The target is the protein component of bacterial ribonuclease P: MKTDGFLSKQHIRHAGEFDAVFKHGKRVSSGCFVLCYLTMERDYPRLGIVVSKRNCALAVNRNRIKRIIREQFRLKQHALHGIDLVVLLKSSTKKIGDQEQAEWLEKLFSQLIVHCSSPSLN

The starting binder is an antibody Fv: VH: QVQLVQSGAEVKKPGSSVKVSCKASGYTFTWYAISWVRQAPGQGLEWIGGIHPWTLITNYNAKFQGRVTITVDKSTTTAYMELSSLRSEDTAVYFCARVAQILNQFYIDVWGQGTTVTVSS VL: DIQMTQSPSSLSASVGDRVTITCKASQSISDYLAWYQQKPGKAPKFLIYAADNLRSGVPDRFSGSGSGTDFTLTISSLQPEDFATYFCQQTYSTPWTFGQGTKLEIK

Structure prediction before any mutation:
């Protein structure tokens, strides 16, 4: 089994699943991004991504952001075992360059890993 | 089948050190943190600390800070706990335990069989 | 550190009885409470997380309740395999702390 794969079953697809994470999950925020996460009894993590046209008008930019998020998830999933994770763009990207956006997402995933690895941050 | 198999009983003198091993099998070792918990004779349970095998982030009970070191060896899927400057009060059964998260709360879902450490002169 | 106080320290009951064990935290821990069962000479076994959620595979005669500082574990109809010592644990902040235990004995 490839440890860095991203399988179809690892996608959050249904509105009810997104709603559960938003309602019951914990949040980590940095810049215009929010990570909402909820740990489950499942033996693999799942990812949902919410990048709206209102907050990021150009499809090429939305797709770039989604690709960065998927790559972060794929590389870090061993520390995210059992998590339903939703990554949300909560505000406009107009004032934030591409490199800064990537750095914010990497920082967020690093923060998330600390939260999931250590009980001291309740 | 998920298993945590610990090293055998130890008899130690005050002032010495003990290192207990915990071999994990039946699951992906890097997916779950390992905690150590002890139980003195006729007493309750006391959390010592833990480590996540992938991130290597450790967390220690302040009571043991400075005397305890928790490590892992990913190649052998083994966790270790070393306790130094032993006292008679350290006489206990020492458990390793796999830590899971459900609904963003930590809990211990699998325990090792325990290792009896006796500290006497 | 958050102190966890269990009561009673021991309890005698018969098969079929309803049993309630309480656990009190020295400060609010929201619902960050787990329950464990331990039989003599054995490691503890996980029963309940988040105060009132049964682990998959635990019989439904076990239930938990509470939030804040006061928590209960209830066994609705005691079975022979339920005679053991029960511990609560707070997972709100480190160090994680356990109650002193409640020994449930056959009457």
């Amino acid at each position: 089994m490839k440890t860095d794969g991203f399988l179809s079953k690892q996608h959050i697809r249904h509105a009810g699943e997104f709603d559960a994470v938003f309602k019951h999950g914990k949040r980590v925020s940095s810049g215009c991004f929010v990570l909402c996460y909820l740990t489950m009894e499942r033996d693999y993590p799942r990812l949902g991504i919410v990048v709206s046209k209102r907050n990021c008008a150009l499809a090429v930019n939305r797709n770039r952001i989604k690709r960065i998020i998927r790559e972060q998830f794929r590389l870090k999933q061993h520390a995210l075992h059992g998590i339903d994770l939703v990554v949300l763009l909560k505000s406009s990207t107009k004032k934030i360059g591409d490199q800064e956006q990537a750095e914010w997402l990497e920082k967020l995933f690093s923060q998330l890993i600390v939260h999931c690895s250590s009980p001291s941050l309740n | 089948q998920v298993q945590l198999v610990q090293s055998g009983a130890e008899v130690k003198k005050p002032g010495s050190s003990v290192k207990v091993s915990c071999k994990a099998s039946g699951y992906t070792f890097t997916w779950y943190a390992i905690s150590w918990v002890r139980q003195a004779p006729g007493q309750g349970l006391e959390w010592i600390g833990g480590i996540h095998p992938w991130t290597l982030i450790t967390n220690y009970n302040a009571k043991f800070q400075g005397r305890v070191t928790i490590t892992v060896d990913k190649s052998t899927t083994t966790a270790y706990m070393e306790l130094s400057s032993l006292r008679s009060e350290d006489t206990a059964v020492y458990f390793c335990a796999r830590v899971a998260q459900i609904l963003n709360q930590f809990y211990i879902d699998v325990w090792g069989q325990g290792t009896t450490v006796t500290v006497s002169s | 550190d958050i102190q966890m106080t269990q009561s009673p320290s021991s309890l005698s009951a018969s098969v079929g009885d309803r049993v309630t064990i309480t656990c009190k935290a020295s400060q609010s821990i929201s619902d960050y409470l787990a329950w464990y069962q331990q039989k003599p000479g054995k490691a503890p076994k996980f029963l309940i997380y988040a105060a009132d959620n049964l682990r998959s595979g635990v019989p439904d005669r076990f239930s938990g309740s509470g939030s804040g500082t006061d928590f209960t574990l209830t066994i609705s109809s005691l079975q022979p395999e339920d005679f053991a010592t029960y511990f609560c644990q707070q997972t709100y902040s480190t160090p994680w702390t356990f109650g002193q235990g409640t020994k449930l004995e056959i009457k």

Binder residues are marked HC (heavy chain) or LC (light chain) and numbered sequentially along each chain; unmarked residues are the target's. Nothing here has been assayed: structures and binding effects are all model predictions.

The site has three parts. HC CDR3 hydrogen-bonds along the strand from Y37 to T39, which leads into a loop bearing E41. HC CDR1 and CDR2 meet H78 to H81, where a helix ends. The stretch from I113 to N122 faces HC CDR2, HC CDR3 and the LC.

The first candidate combines HC T30Y and HC W31S. The threonine only grazes H78, while the tryptophan rests against H78 and H81. The pair is predicted to boost binding and is carried forward. HC Y30 lies against H78, and HC S31 hydrogen-bonds to the H78 backbone and, through its own backbone, to H81. Elsewhere, HC Q101 and LC S56 gain hydrogen bonds, while HC W54 and HC I57 lose some packing. The small serine may let the two backbones approach more closely.

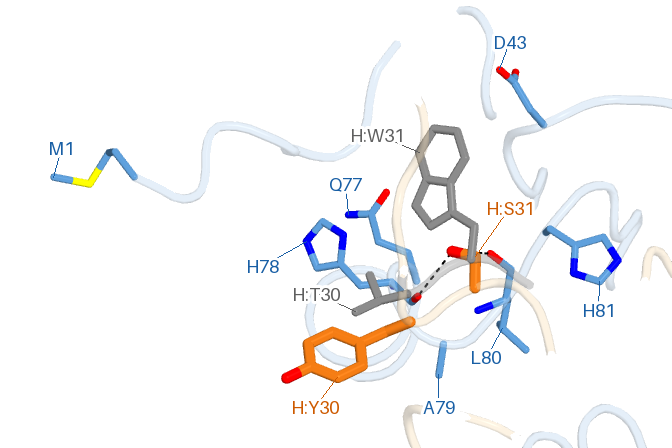
HC W31S and HC T30Y beside H78 and H81, with old side chains gray, new ones orange and target residues blue. In every panel, a dashed line is a polar contact in that particular model; the text counts only contacts that most of the models share.

HC Y32H and HC L103K replace a ring that leans on H81 and a leucine whose backbone pairs with T39. Predicted binding is sharply reduced, and neither swap is kept. The model cannot place this candidate reliably, so its contacts are unknown. A smaller ring may cover H81 less well, or a charge may be unwelcome beside the strand.

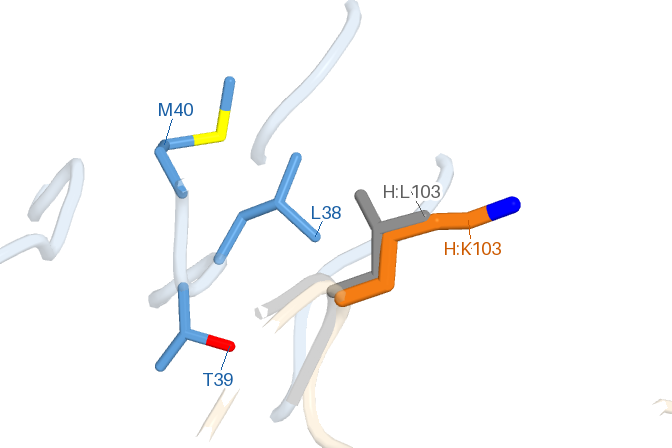
HC L103K beside L38, T39 and M40.

LC L54Y and LC S56T both lie near E41, which the leucine brushes and the serine holds by a backbone hydrogen bond. This candidate is a far poorer predicted binder than the best design so far and is dropped. No dependable pose emerges; added bulk around E41 is one possible cause.

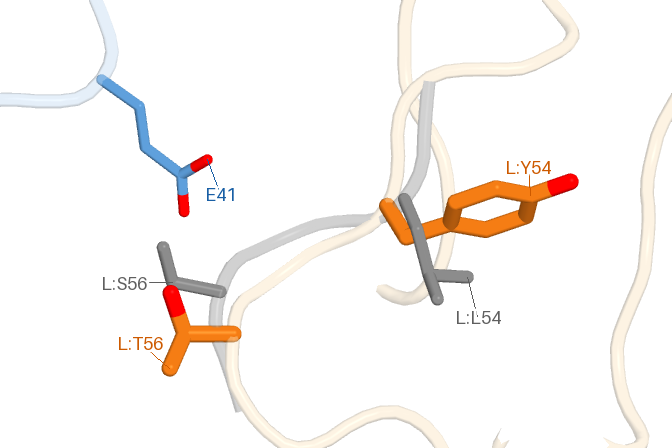
LC S56T and LC L54Y near E41, laid onto the earlier design's pose.

The next candidate carries HC N104H and LC Y92R. The asparagine nestles against K26, Y37 and L38 and hydrogen-bonds to Y37 and T39, whereas the tyrosine hardly reaches N122. The result is expected to be a much weaker binder and is set aside. Its placement is uncertain. A histidine ring probably cannot reproduce the amide's bonds to the target backbone, although the arginine may also contribute.

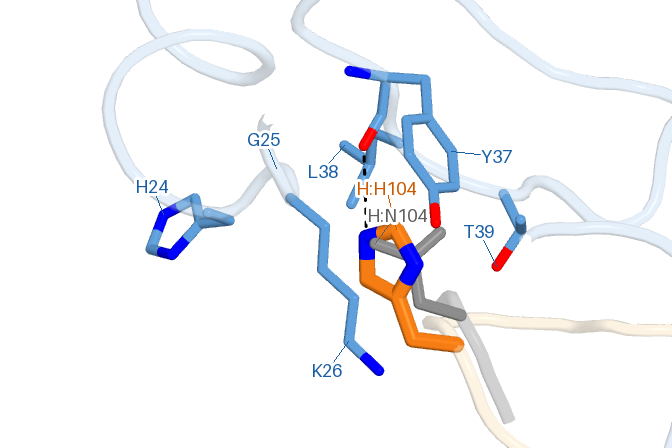
HC N104H among K26, Y37, L38 and T39.

HC I102M comes with the framework swap LC Y49N. The isoleucine bonds to T39 through its backbone and lies against E41, which the tyrosine only skims. By the model, this candidate is far less likely to bind, so both original residues stay. There is no trustworthy structure to explain the loss.

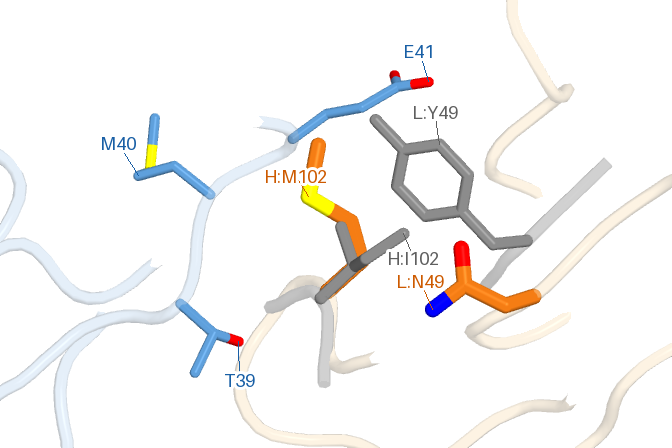
HC I102M and LC Y49N beside T39, M40 and E41.

HC I57V shortens a residue with no steady target contact, and LC T94Y enlarges one that sits against P119. Together they are predicted to diminish binding greatly, and both are discarded. The pose is unresolved, but tyrosine may be too large for the space beside the proline.

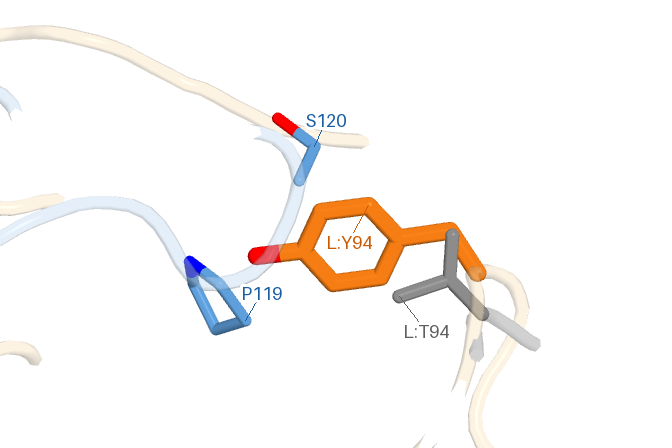
LC T94Y beside P119 and S120.

HC Q101M and HC F106W both alter CDR3. The glutamine touches T39 and C116 while its backbone bonds to T39 and H81; the phenylalanine covers C116, S118 and P119. Predicted binding is improved, making this the best design so far. HC M101 keeps the same contacts, and HC W106 also reaches S117 and N122. In addition, HC N59 meets S120 and LC Y49 hydrogen-bonds to E41. Methionine may be easier to bury than a polar amide, though its effect cannot be separated from that of the wider ring.

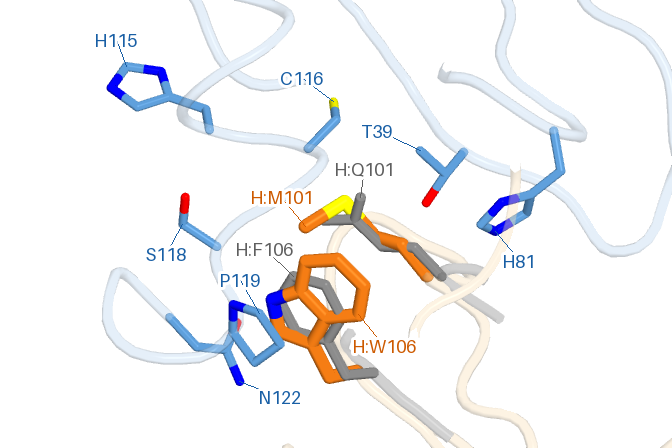
HC F106W and HC Q101M with T39, H81, C116, P119 and N122.

HC Y30T, made alone, restores the starting threonine in place of a tyrosine that now has only glancing contact with H78 and A79. The candidate is expected to be a stronger binder, and the swap is kept. HC T30 hydrogen-bonds to the H78 backbone, and HC N59 gains a bond to S120. Helix ends expose backbone carbonyls, which a short hydroxyl side chain seems better placed to meet here.

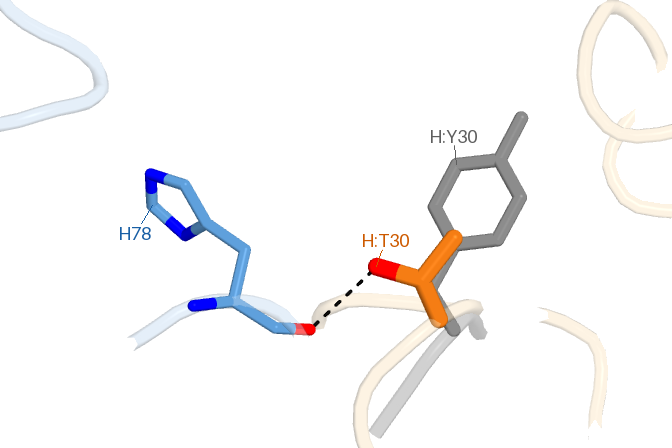
HC Y30T beside H78.

HC N59D changes that partner of S120, and HC I102L reshapes the side chain against E41. Predicted binding is strongly reduced, and the pair is rejected. The model settles on no clear pose. Aspartate adds a charge and removes a hydrogen-bond donor, while leucine shifts a branch point beside the backbone bond to T39; either could matter.

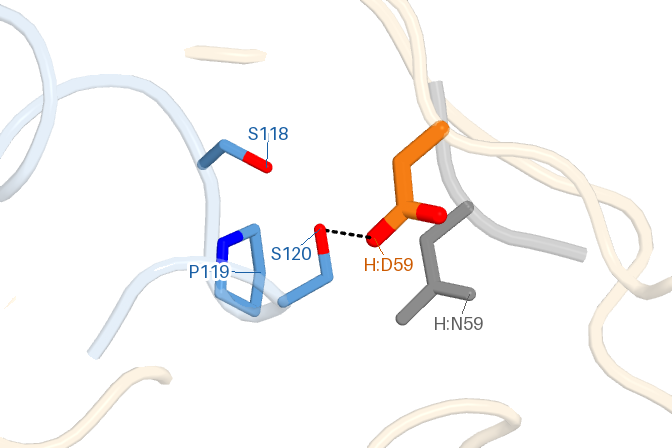
HC N59D near S118, P119 and S120.

HC Q105T and LC S56H replace a glutamine in faint contact with T39 and the serine whose backbone bonds to E41. This is a much poorer predicted binder and goes no further. The threonine merely grazes T39 and N122, and the histidine loses the E41 bond. HC T30 and HC S31 also lose their bonds to the H78 backbone, suggesting a disturbance that spreads across the interface.

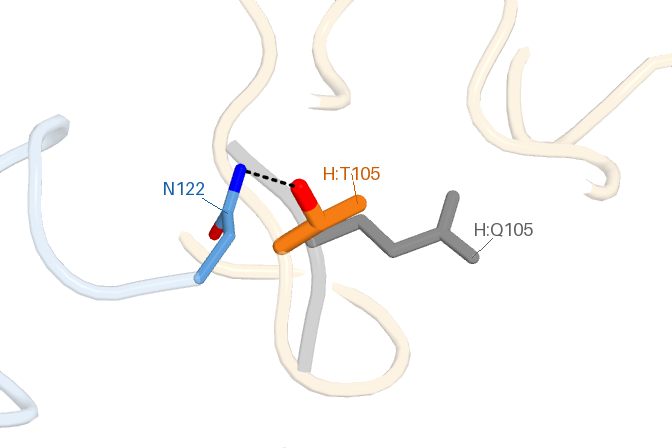
HC Q105T near N122.

HC S31W returns tryptophan to a position where serine bonds to H81 and to the backbones of H78 and L80. This single swap is predicted to diminish binding markedly, so serine stays. The indole lies against D43, H78 and H81, but the serine's hydrogen bonds vanish, along with those from HC T30 to H78 and HC M101 to H81. Close polar pairing appears to be worth more here than a broad aromatic surface.

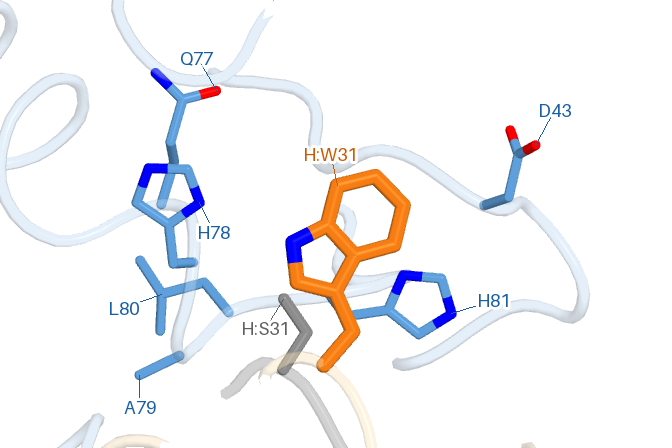
HC S31W with D43, H78, L80 and H81.

HC W54Y and HC W106F trim two tryptophans, one resting on H78 and A79, the other spanning C116 to P119. The candidate is a better predicted binder and becomes the best design so far. HC Y54 bridges A79 and I113, and HC F106 covers C116, S118 and P119. LC T94 regains P119, although HC N59 loses its bond to S120. The smaller rings may fit more comfortably, and the result hints that the earlier CDR3 gain owed more to methionine than to tryptophan.

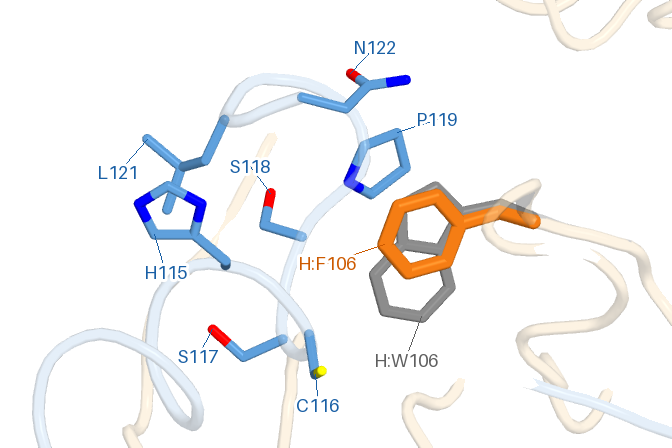
HC W106F beside C116, S117, S118 and P119.

HC Y54V removes the ring between A79 and I113, while HC I102L alters the side chain against M40 and E41. The model rates this candidate far less likely to bind, and it is not kept. Its geometry is uncertain. Valine may be too short to bridge the two helices, but the leucine, present in an earlier losing pair, is equally suspect.

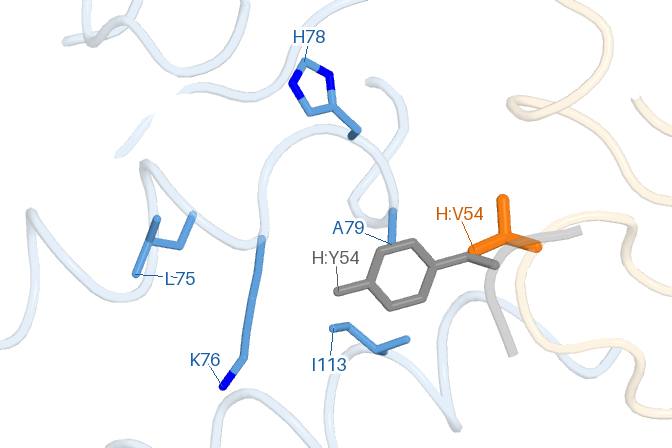
HC Y54V near H78, A79 and I113.

HC H52I and LC Y49D replace a histidine lying against S117 and a tyrosine that both touches and hydrogen-bonds to E41. A much weaker binder is expected, and neither swap is adopted. No reliable pose shows why, though repulsion between the new aspartate and E41 is plausible.

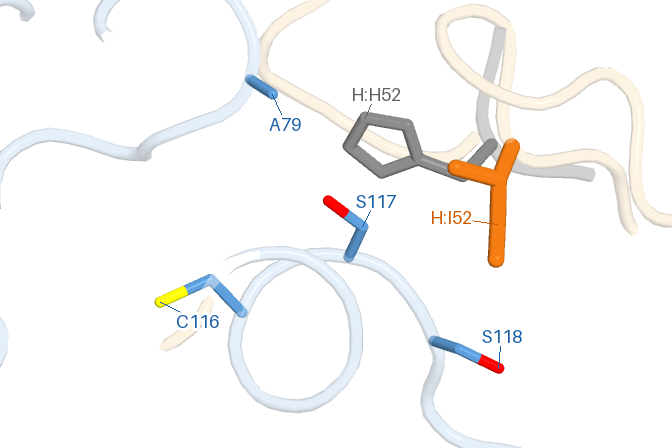
HC H52I near A79, C116 and S117.

The best design overall carries HC W31S, HC W54Y and HC Q101M, and is a far better predicted binder than the start, with a confidently modelled interface: VH: QVQLVQSGAEVKKPGSSVKVSCKASGYTFTSYAISWVRQAPGQGLEWIGGIHPYTLITNYNAKFQGRVTITVDKSTTTAYMELSSLRSEDTAVYFCARVAMILNQFYIDVWGQGTTVTVSS VL: DIQMTQSPSSLSASVGDRVTITCKASQSISDYLAWYQQKPGKAPKFLIYAADNLRSGVPDRFSGSGSGTDFTLTISSLQPEDFATYFCQQTYSTPWTFGQGTKLEIK

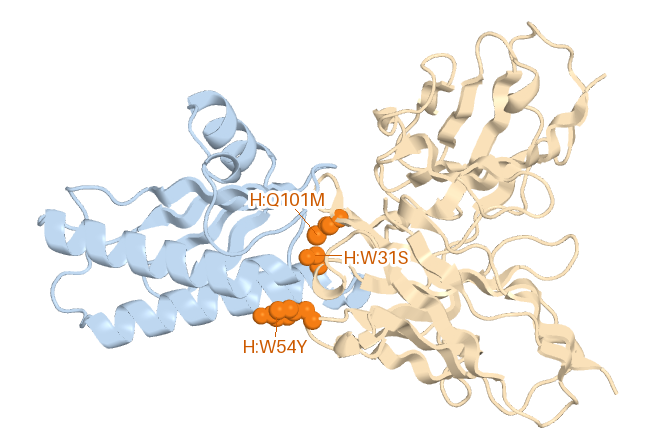
The whole final complex, with the target pale blue, the binder pale orange and side chains that differ from the start as orange spheres.

The predictions favor a binder that hydrogen-bonds to this target's exposed backbone. The clearest evidence, from single swaps, supports small hydroxyl residues at HC 30 and HC 31, facing H78 to H81, over large aromatics. Along the strand, the favored design bonds to T39 through the backbone of HC 101 to HC 104, with methionine at HC 101, isoleucine at HC 102 and a compact amide at HC 104.

Around these anchors, the model prefers single aromatic rings: HC Y32 on H81, HC Y54 between A79 and I113, and HC F106 on C116 and P119. E41 takes neutral hydrogen-bond partners in LC Y49 and LC S56. New charges at the interface, extra bulk at LC 56 or LC 94, and replacements for HC I102 appear best avoided, with the caution that each was tried only alongside another swap.